# Mutating a nanobody against UPF0102 protein AAur_2443

Target, UPF0102 protein AAur_2443: MVVMRAKDLLGRSGEALAADFLENQGMRIVDRNWRCPDGEIDIVAIDGDTLVVAEVKTRKSLDYGHPFEAVDAAKLARLHRLSSSWCRQHQLNAPRRRIDVVSVIDNGVVEPQLEHLRGVC

Starting nanobody, numbered sequentially along the chain: QVQLVETGGGLVQAGGSLRLSCAASGSTSRIVDMGWFRQAPGKEREFVATIRLATGKTYYADSVKGRFTISRDNGKNMVYLQMHSLKPEDTAIYYCAAAGLTLRLDLDSFDYWGQGTQVTVSS

Modelled complex:
Amino acid sequence: MVVMRAKDLLGRSGEALAADFLENQGMRIVDRNWRCPDGEIDIVAIDGDTLVVAEVKTRKSLDYGHPFEAVDAAKLARLHRLSSSWCRQHQLNAPRRRIDVVSVIDNGVVEPQLEHLRGVC
Amino acid sequence: QVQLVETGGGLVQAGGSLRLSCAASGSTSRIVDMGWFRQAPGKEREFVATIRLATGKTYYADSVKGRFTISRDNGKNMVYLQMHSLKPEDTAIYYCAAAGLTLRLDLDSFDYWGQGTQVTVSS
Repeated sequence: MVVMRAKDLLGRSGEALAADFLENQGMRIVDRNWRCPDGEIDIVAIDGDTLVVAEVKTRKSLDYGHPFEAVDAAKLARLHRLSSSWCRQHQLNAPRRRIDVVSVIDNGVVEPQLEHLRGVC
Repeated sequence: QVQLVETGGGLVQAGGSLRLSCAASGSTSRIVDMGWFRQAPGKEREFVATIRLATGKTYYADSVKGRFTISRDNGKNMVYLQMHSLKPEDTAIYYCAAAGLTLRLDLDSFDYWGQGTQVTVSS
């Protein structure tokens, strides 16, 4: 029997929900959980002519916070660098780029709530 | 350049099973979808099944739902078509196909094709 951490199970479920949500919005999901030495991208998608890097935030409850927390400038800068690294590795010329945040609140009992913030920078 | 090679075709009796395999090689990091199409003699090529590699989401033609399963091997750029309950009308050349990464809104374009593998179902 393999024991998985609750964080890993929750994050994976929230990421799958986020990917489905973004596809229903008309985006094409082209990569997930991409890793390089400088970090990780949760979801890479294409929205028309725009490359989208989506950060997924998953929580079970709102007891101690809000579904959206501001993404700080250091994190945004890292995501921009990661988007460039992804494009370089995949040989994609993407002059239009966007960072999105998808917040997923899923306590496993009621239908999950999803909120999508387009273009946080 | 992406190359696709199908294997697993053959002769089988009605009600039987076959598993087709497709190996992708070359610039495979740029592939976003893979799928299977088939063409019977004298007929137009038709869609069978496709899988979105980033999500694992699958789509099937109505004629094969419940009988065929498309799947993938995450580490080796392999896609499989497991076929059960085969019927004579499943007889066709089966082609593996792949769609490449692009920013254009060309959502139904499969850019890469294999040579095909023959599946023959006898009654």

All structures and binding outcomes here were predicted, with no experimental measurements behind them.

## Variant 1: T102->L

T102->L in CDR3 was predicted to destabilize the complex greatly relative to the starting design, the initial baseline. T102 had made a backbone hydrogen bond to target R28. Leucine has the same backbone groups, and the variant could not be placed reliably on the target, so the contacts left the loss unexplained.

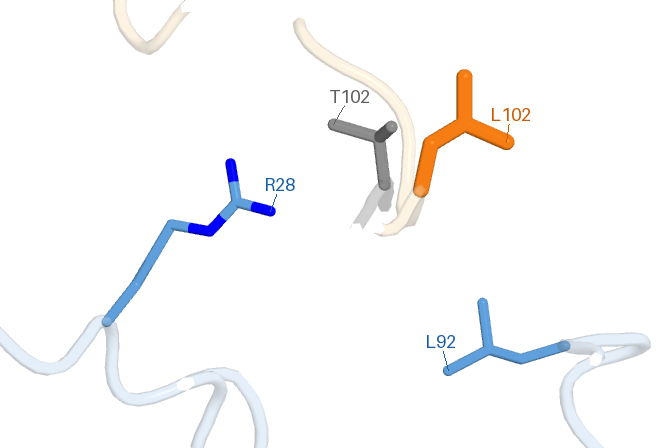
T102->L near target R28 and L92, with the old side chain gray, the new one orange and target residues blue. Each close-up shows one of several predicted models, with close polar atoms joined by dashes; a bond that most other predictions lack is treated as absent in the text.

## Variant 2: S29->F, R52->N, A99->G, L107->Y

Together, S29->F, R52->N, A99->G and L107->Y were predicted to impair binding. Of these binder positions, only R52 in CDR2 had been firmly engaged, forming a salt bridge with target E23 and resting against target R28. Neutral asparagine cannot keep that charge pair, although the variant's uncertain pose left the cause open.

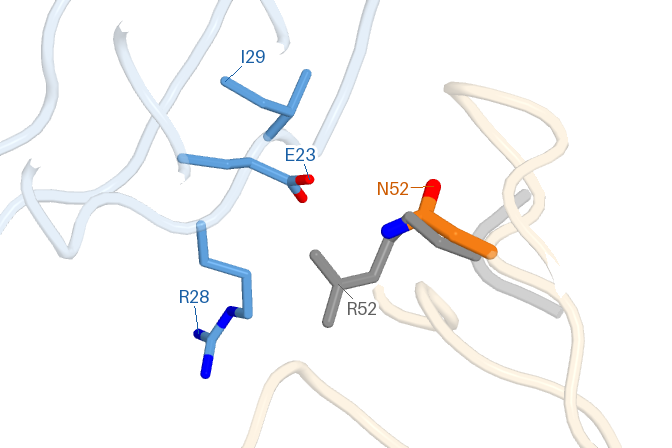
R52->N with target E23, R28 and I29, the variant overlaid on the baseline pose.

## Variant 3: A54->S

With A54->S in CDR2, the modelled interface deteriorated sharply. Alanine had nestled against the target strand at I29, V30 and D31. No dependable pose emerged for serine, whose hydroxyl may have been costly to bury without a suitable hydrogen-bond partner.

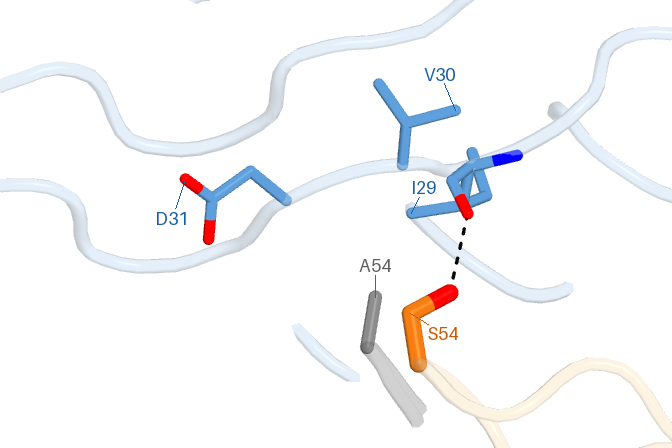
A54->S beside target I29, V30 and D31.

## Variant 4: A54->N, T55->D, L101->F, L105->S

Combining A54->N, T55->D, L101->F and L105->S was expected to reduce affinity severely. Binder A54 and T55 had both touched target I29, while in CDR3, L101 had met target V30, W86 and L92, and L105 target G48. Added polarity or the bulkier ring could have disturbed this packing, but the new contacts were unresolved.

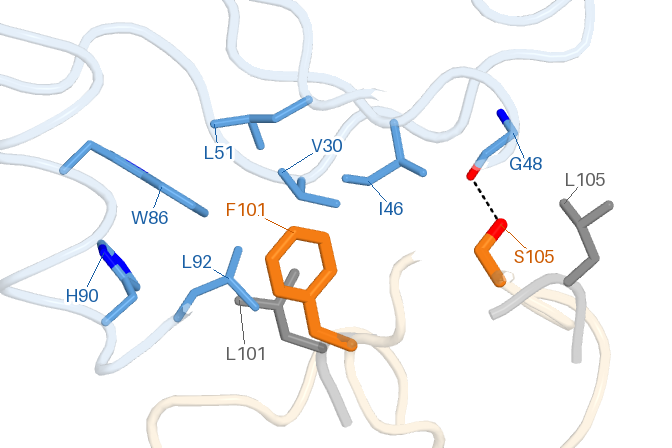
L101->F and L105->S with target V30, I46, G48, L51, W86, H90 and L92.

## Variant 5: S29->F, R30->I, V32->L, L105->F

The set S29->F, R30->I, V32->L and L105->F was predicted to diminish binding greatly. In CDR1, R30 had hydrogen-bonded to the backbone of target H90 and Q91, and V32 had leaned on target V30. Isoleucine's side chain cannot donate such bonds, though without a trustworthy pose no single mutation could be blamed.

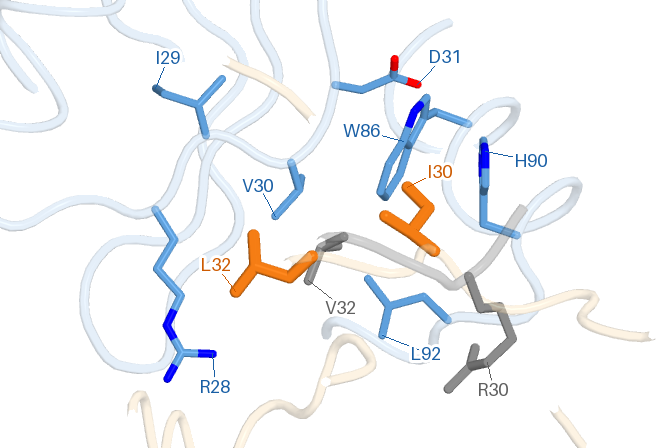
R30->I and V32->L near target R28 to D31, W86, H90 and L92.

## Variant 6: S29->K, L101->Y, L103->F, L105->F

The modelled interface deteriorated badly under S29->K, L101->Y, L103->F and L105->F. Binder L103 had sat among target I46, D49, L92 and A94, sharing a largely hydrophobic patch with binder L101. Rigid aromatic rings may have fitted there less well than leucines, but the binding geometry was uncertain.

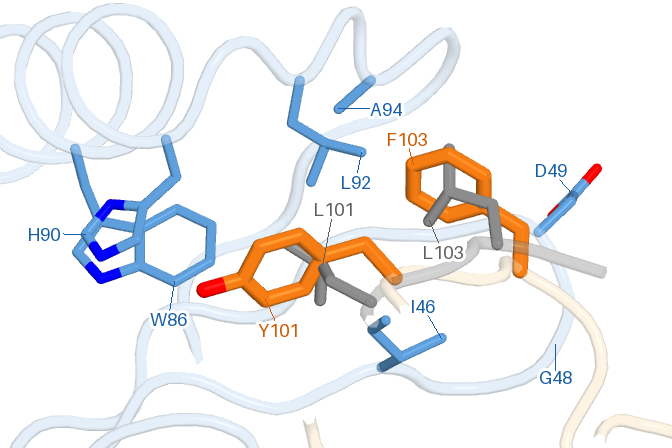
L103->F and L101->Y with target I46, G48, D49, W86, H90, L92 and A94.

## Variant 7: R30->K

R30->K was predicted to impair binding severely, and no convincing pose was found. Lysine retained the charge but lacked the branched guanidinium group of arginine. In this baseline, bonding to the backbone of target H90 and Q91 perhaps depended on reach and geometry more than charge.

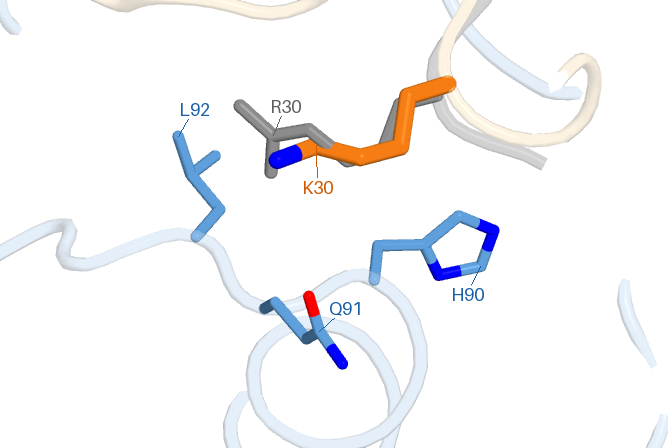
R30->K beside target H90, Q91 and L92.

## Variant 8: R30->L, V32->L, R52->L, A54->G

R30->L, V32->L, R52->L and A54->G were jointly predicted to destabilize the complex greatly. They removed the arginines that had bonded to target H90, Q91 and E23, along with the methyl group against the target strand. Any of these losses could have mattered, and the variant's placement remained unclear.

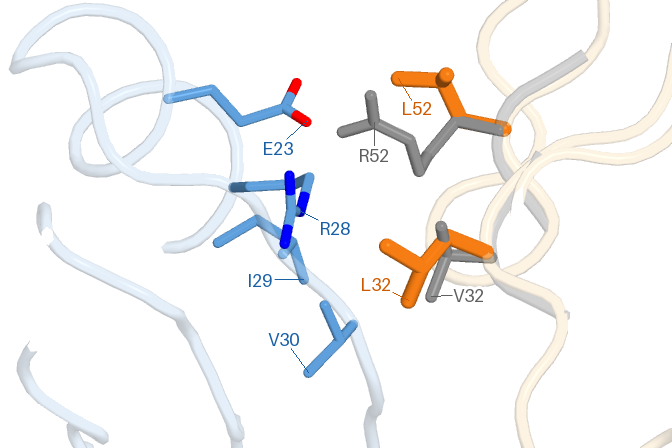
R52->L and V32->L with target E23, R28, I29 and V30, overlaid on the baseline pose.

## Variant 9: V32->I, R52->H, K57->M, L101->Y

Introducing V32->I, R52->H, K57->M and L101->Y was expected to reduce affinity sharply. Binder K57 had only grazed target E23, whereas binder R52 had paired with its charge. Mostly neutral histidine, or crowding around target V30 by isoleucine and tyrosine, offered possible explanations that the unreliable pose could not separate.

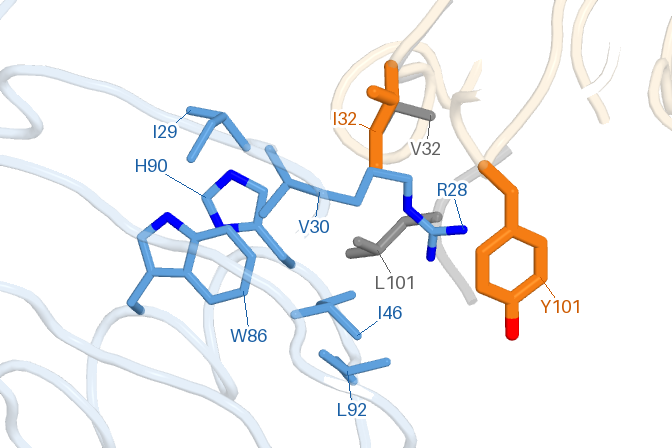
L101->Y and V32->I near target V30, I46, W86 and L92, overlaid on the baseline pose.

## Variant 10: L101->M

On its own, L101->M was predicted to diminish binding greatly. Methionine stayed hydrophobic, but its contacts could not be established. The patch formed by target V30, W86 and L92 seemed to prefer leucine's compact, branched shape, consistent with the earlier variants carrying aromatics here.

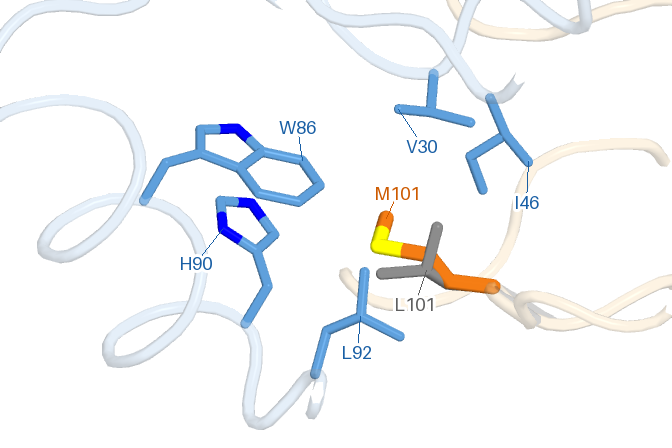
L101->M among target V30, I46, W86, H90 and L92.

## Variant 11: L107->Y

L107->Y in CDR3 was predicted to impair binding, so the starting design remained the baseline. Leucine had made no lasting target contact and the tyrosine variant had no well-defined pose, leaving no explanation in the contacts.

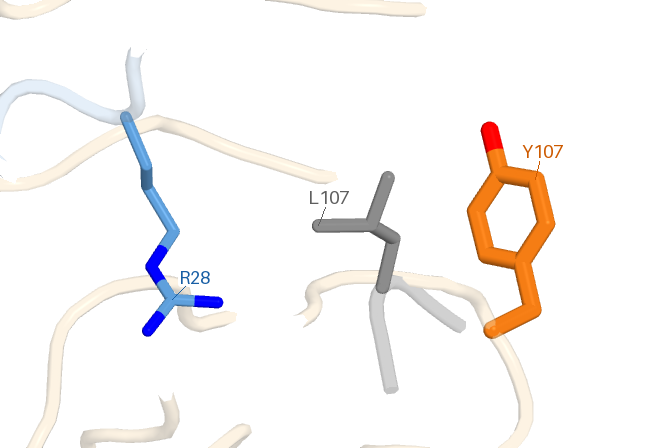
L107->Y near target R28, overlaid on the baseline pose.

## Variant 12: T55->F

T55->F in CDR2 was predicted to boost binding and became the baseline. Threonine had touched only target I29; phenylalanine also reached target E15, A16, A19, R32 and I43, probably burying more nonpolar surface. Elsewhere, binder D33 gained a salt bridge with target R28, while binder T102 lost its backbone hydrogen bond to that residue and binder L105 left target G48.

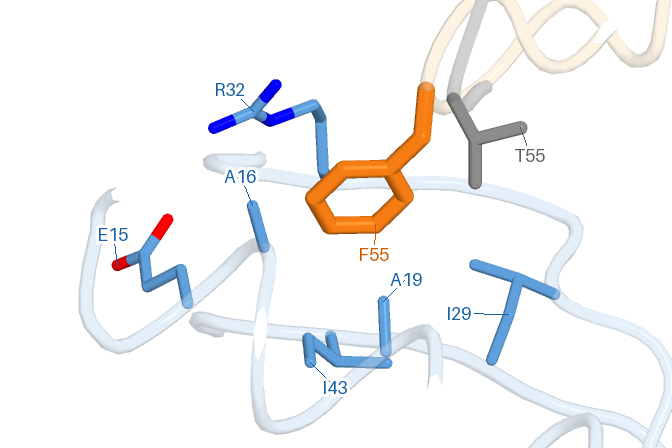
T55->F with target E15, A16, A19, I29, R32 and I43.

## Variant 13: R52->N

Added to the F55 baseline, R52->N was predicted to destabilize the complex greatly and was not kept. Binder R52 had lain close to the similarly charged target R28. Removing that charge should have eased repulsion, so this contact did not explain the loss, and asparagine's position was uncertain.

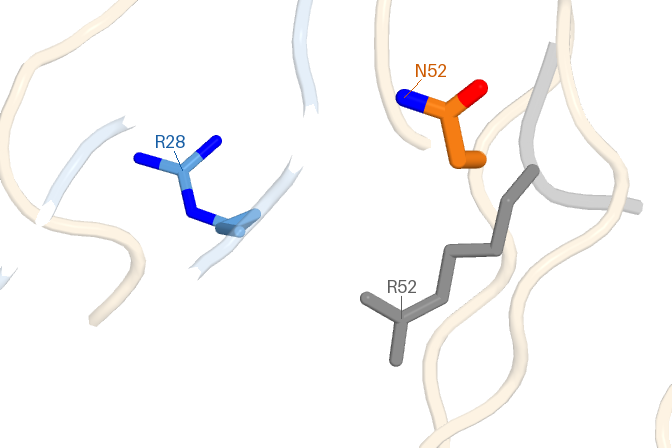
R52->N beside target R28.

## Variant 14: S29->F, R52->N, F55->T, L107->R

With S29->F, R52->N, F55->T and L107->R, the modelled interface improved, and all four mutations entered the baseline. Binder S29 had only brushed target H90, whereas F29 lay against target H90 and Q91. Binder N52 hydrogen-bonded to the backbone of target I29, replacing the like-charge encounter with target R28. Restoring T55 gave up the ring's wider contacts.

Binder L107 had packed against target R28 and made a backbone hydrogen bond to it in the F55 baseline. R107 had no persistent contact, but binder V32 and the backbone of binder G100 now engaged that arginine. No mutation could take sole credit. Variant 2 had also carried F29, N52 and T55, differing only at positions 99 and 107, which suggested that their value depended on CDR3.

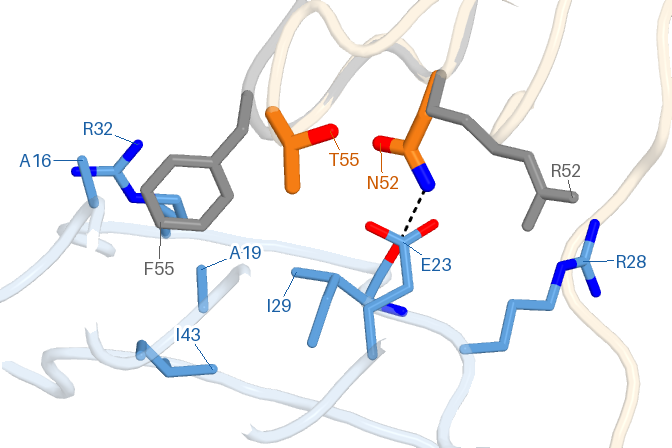
F55->T and R52->N with target A16, A19, E23, R28, I29, R32 and I43.

## Variant 15: A99->I

A99->I in CDR3 was expected to enhance affinity and was carried forward. Both side chains only skimmed target R28, and binder G100 lost its backbone hydrogen bond to it, so the contacts did not account for the gain. The larger, branched side chain may have steadied the loop.

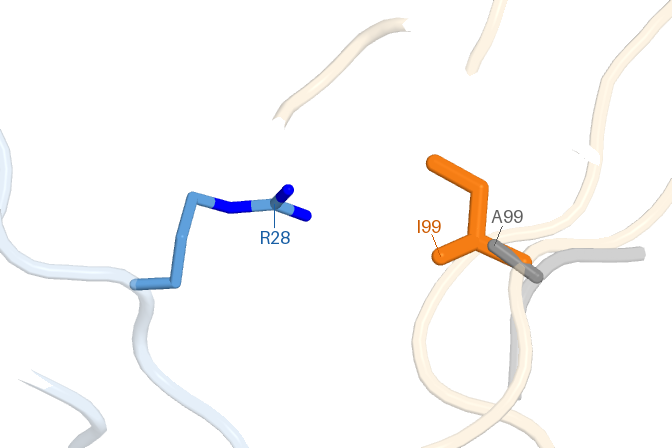
A99->I near target R28.

## Variant 16: A54->N

A54->N was predicted to diminish binding, leaving the baseline unchanged. Asparagine kept alanine's packing, hydrogen-bonded to the backbone of target I29 and V30, and added packing and a backbone hydrogen bond with target R32. Binder T55 gained a hydrogen bond to target E23, but binder K57 traded its salt bridge with E23 for simple packing, and binder L105 lost contact with target R28. Those losses, or the cost of burying an amide, may have outweighed the new bonds.

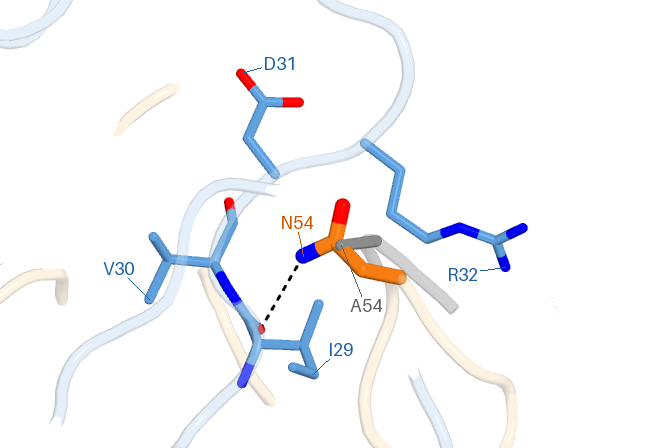
A54->N against target I29, V30, D31 and R32.

## The resulting design: S29->F, R52->N, A99->I, L107->R

Variant 15 was the best overall. Its mutations were predicted to improve binding greatly over the start, with a confidently modelled interface.

Its sequence: QVQLVETGGGLVQAGGSLRLSCAASGSTFRIVDMGWFRQAPGKEREFVATINLATGKTYYADSVKGRFTISRDNGKNMVYLQMHSLKPEDTAIYYCAAIGLTLRLDRDSFDYWGQGTQVTVSS

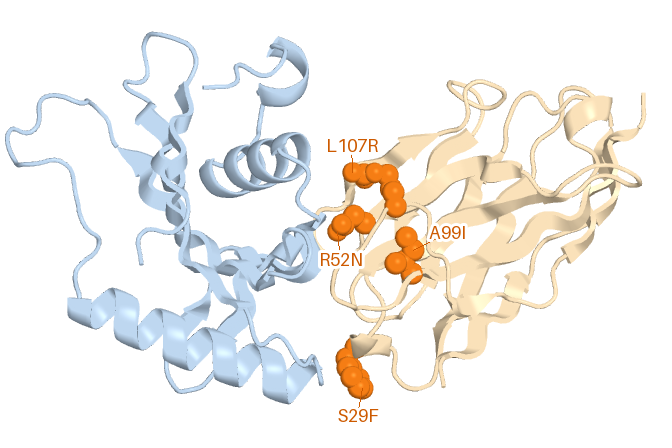
The whole final complex, with the target pale blue, the binder pale orange and side chains differing from the start as orange spheres.

## What this target wanted from a binder

The predictions favored compact hydrophobic side chains at the core: binder L101 against target V30, W86 and L92, binder L103 against target I46, L92 and A94, and binder V32 and A54 on the strand around target V30.

Around them, the best model paired opposite charges: binder D33 with target R28, binder K57 with target D20 and E23, and binder R104 with target D49. Binder Y59 hydrogen-bonded to target E23, and binder N52 to the backbone of target I29. Binder F29, N52 and R107 were favored only as part of a combination, even though R107 ended up near the like charge of target R28. Isoleucine was preferred to alanine at binder position 99, and phenylalanine at 55 helped in the starting background.

The predictions argued against polar replacements for binder A54, methionine and probably aromatics at 101, and, in the starting background, lysine at 30, leucine at 102 or tyrosine at 107. They also cautioned against moving a mutation such as R52->N between backgrounds without reassessing it.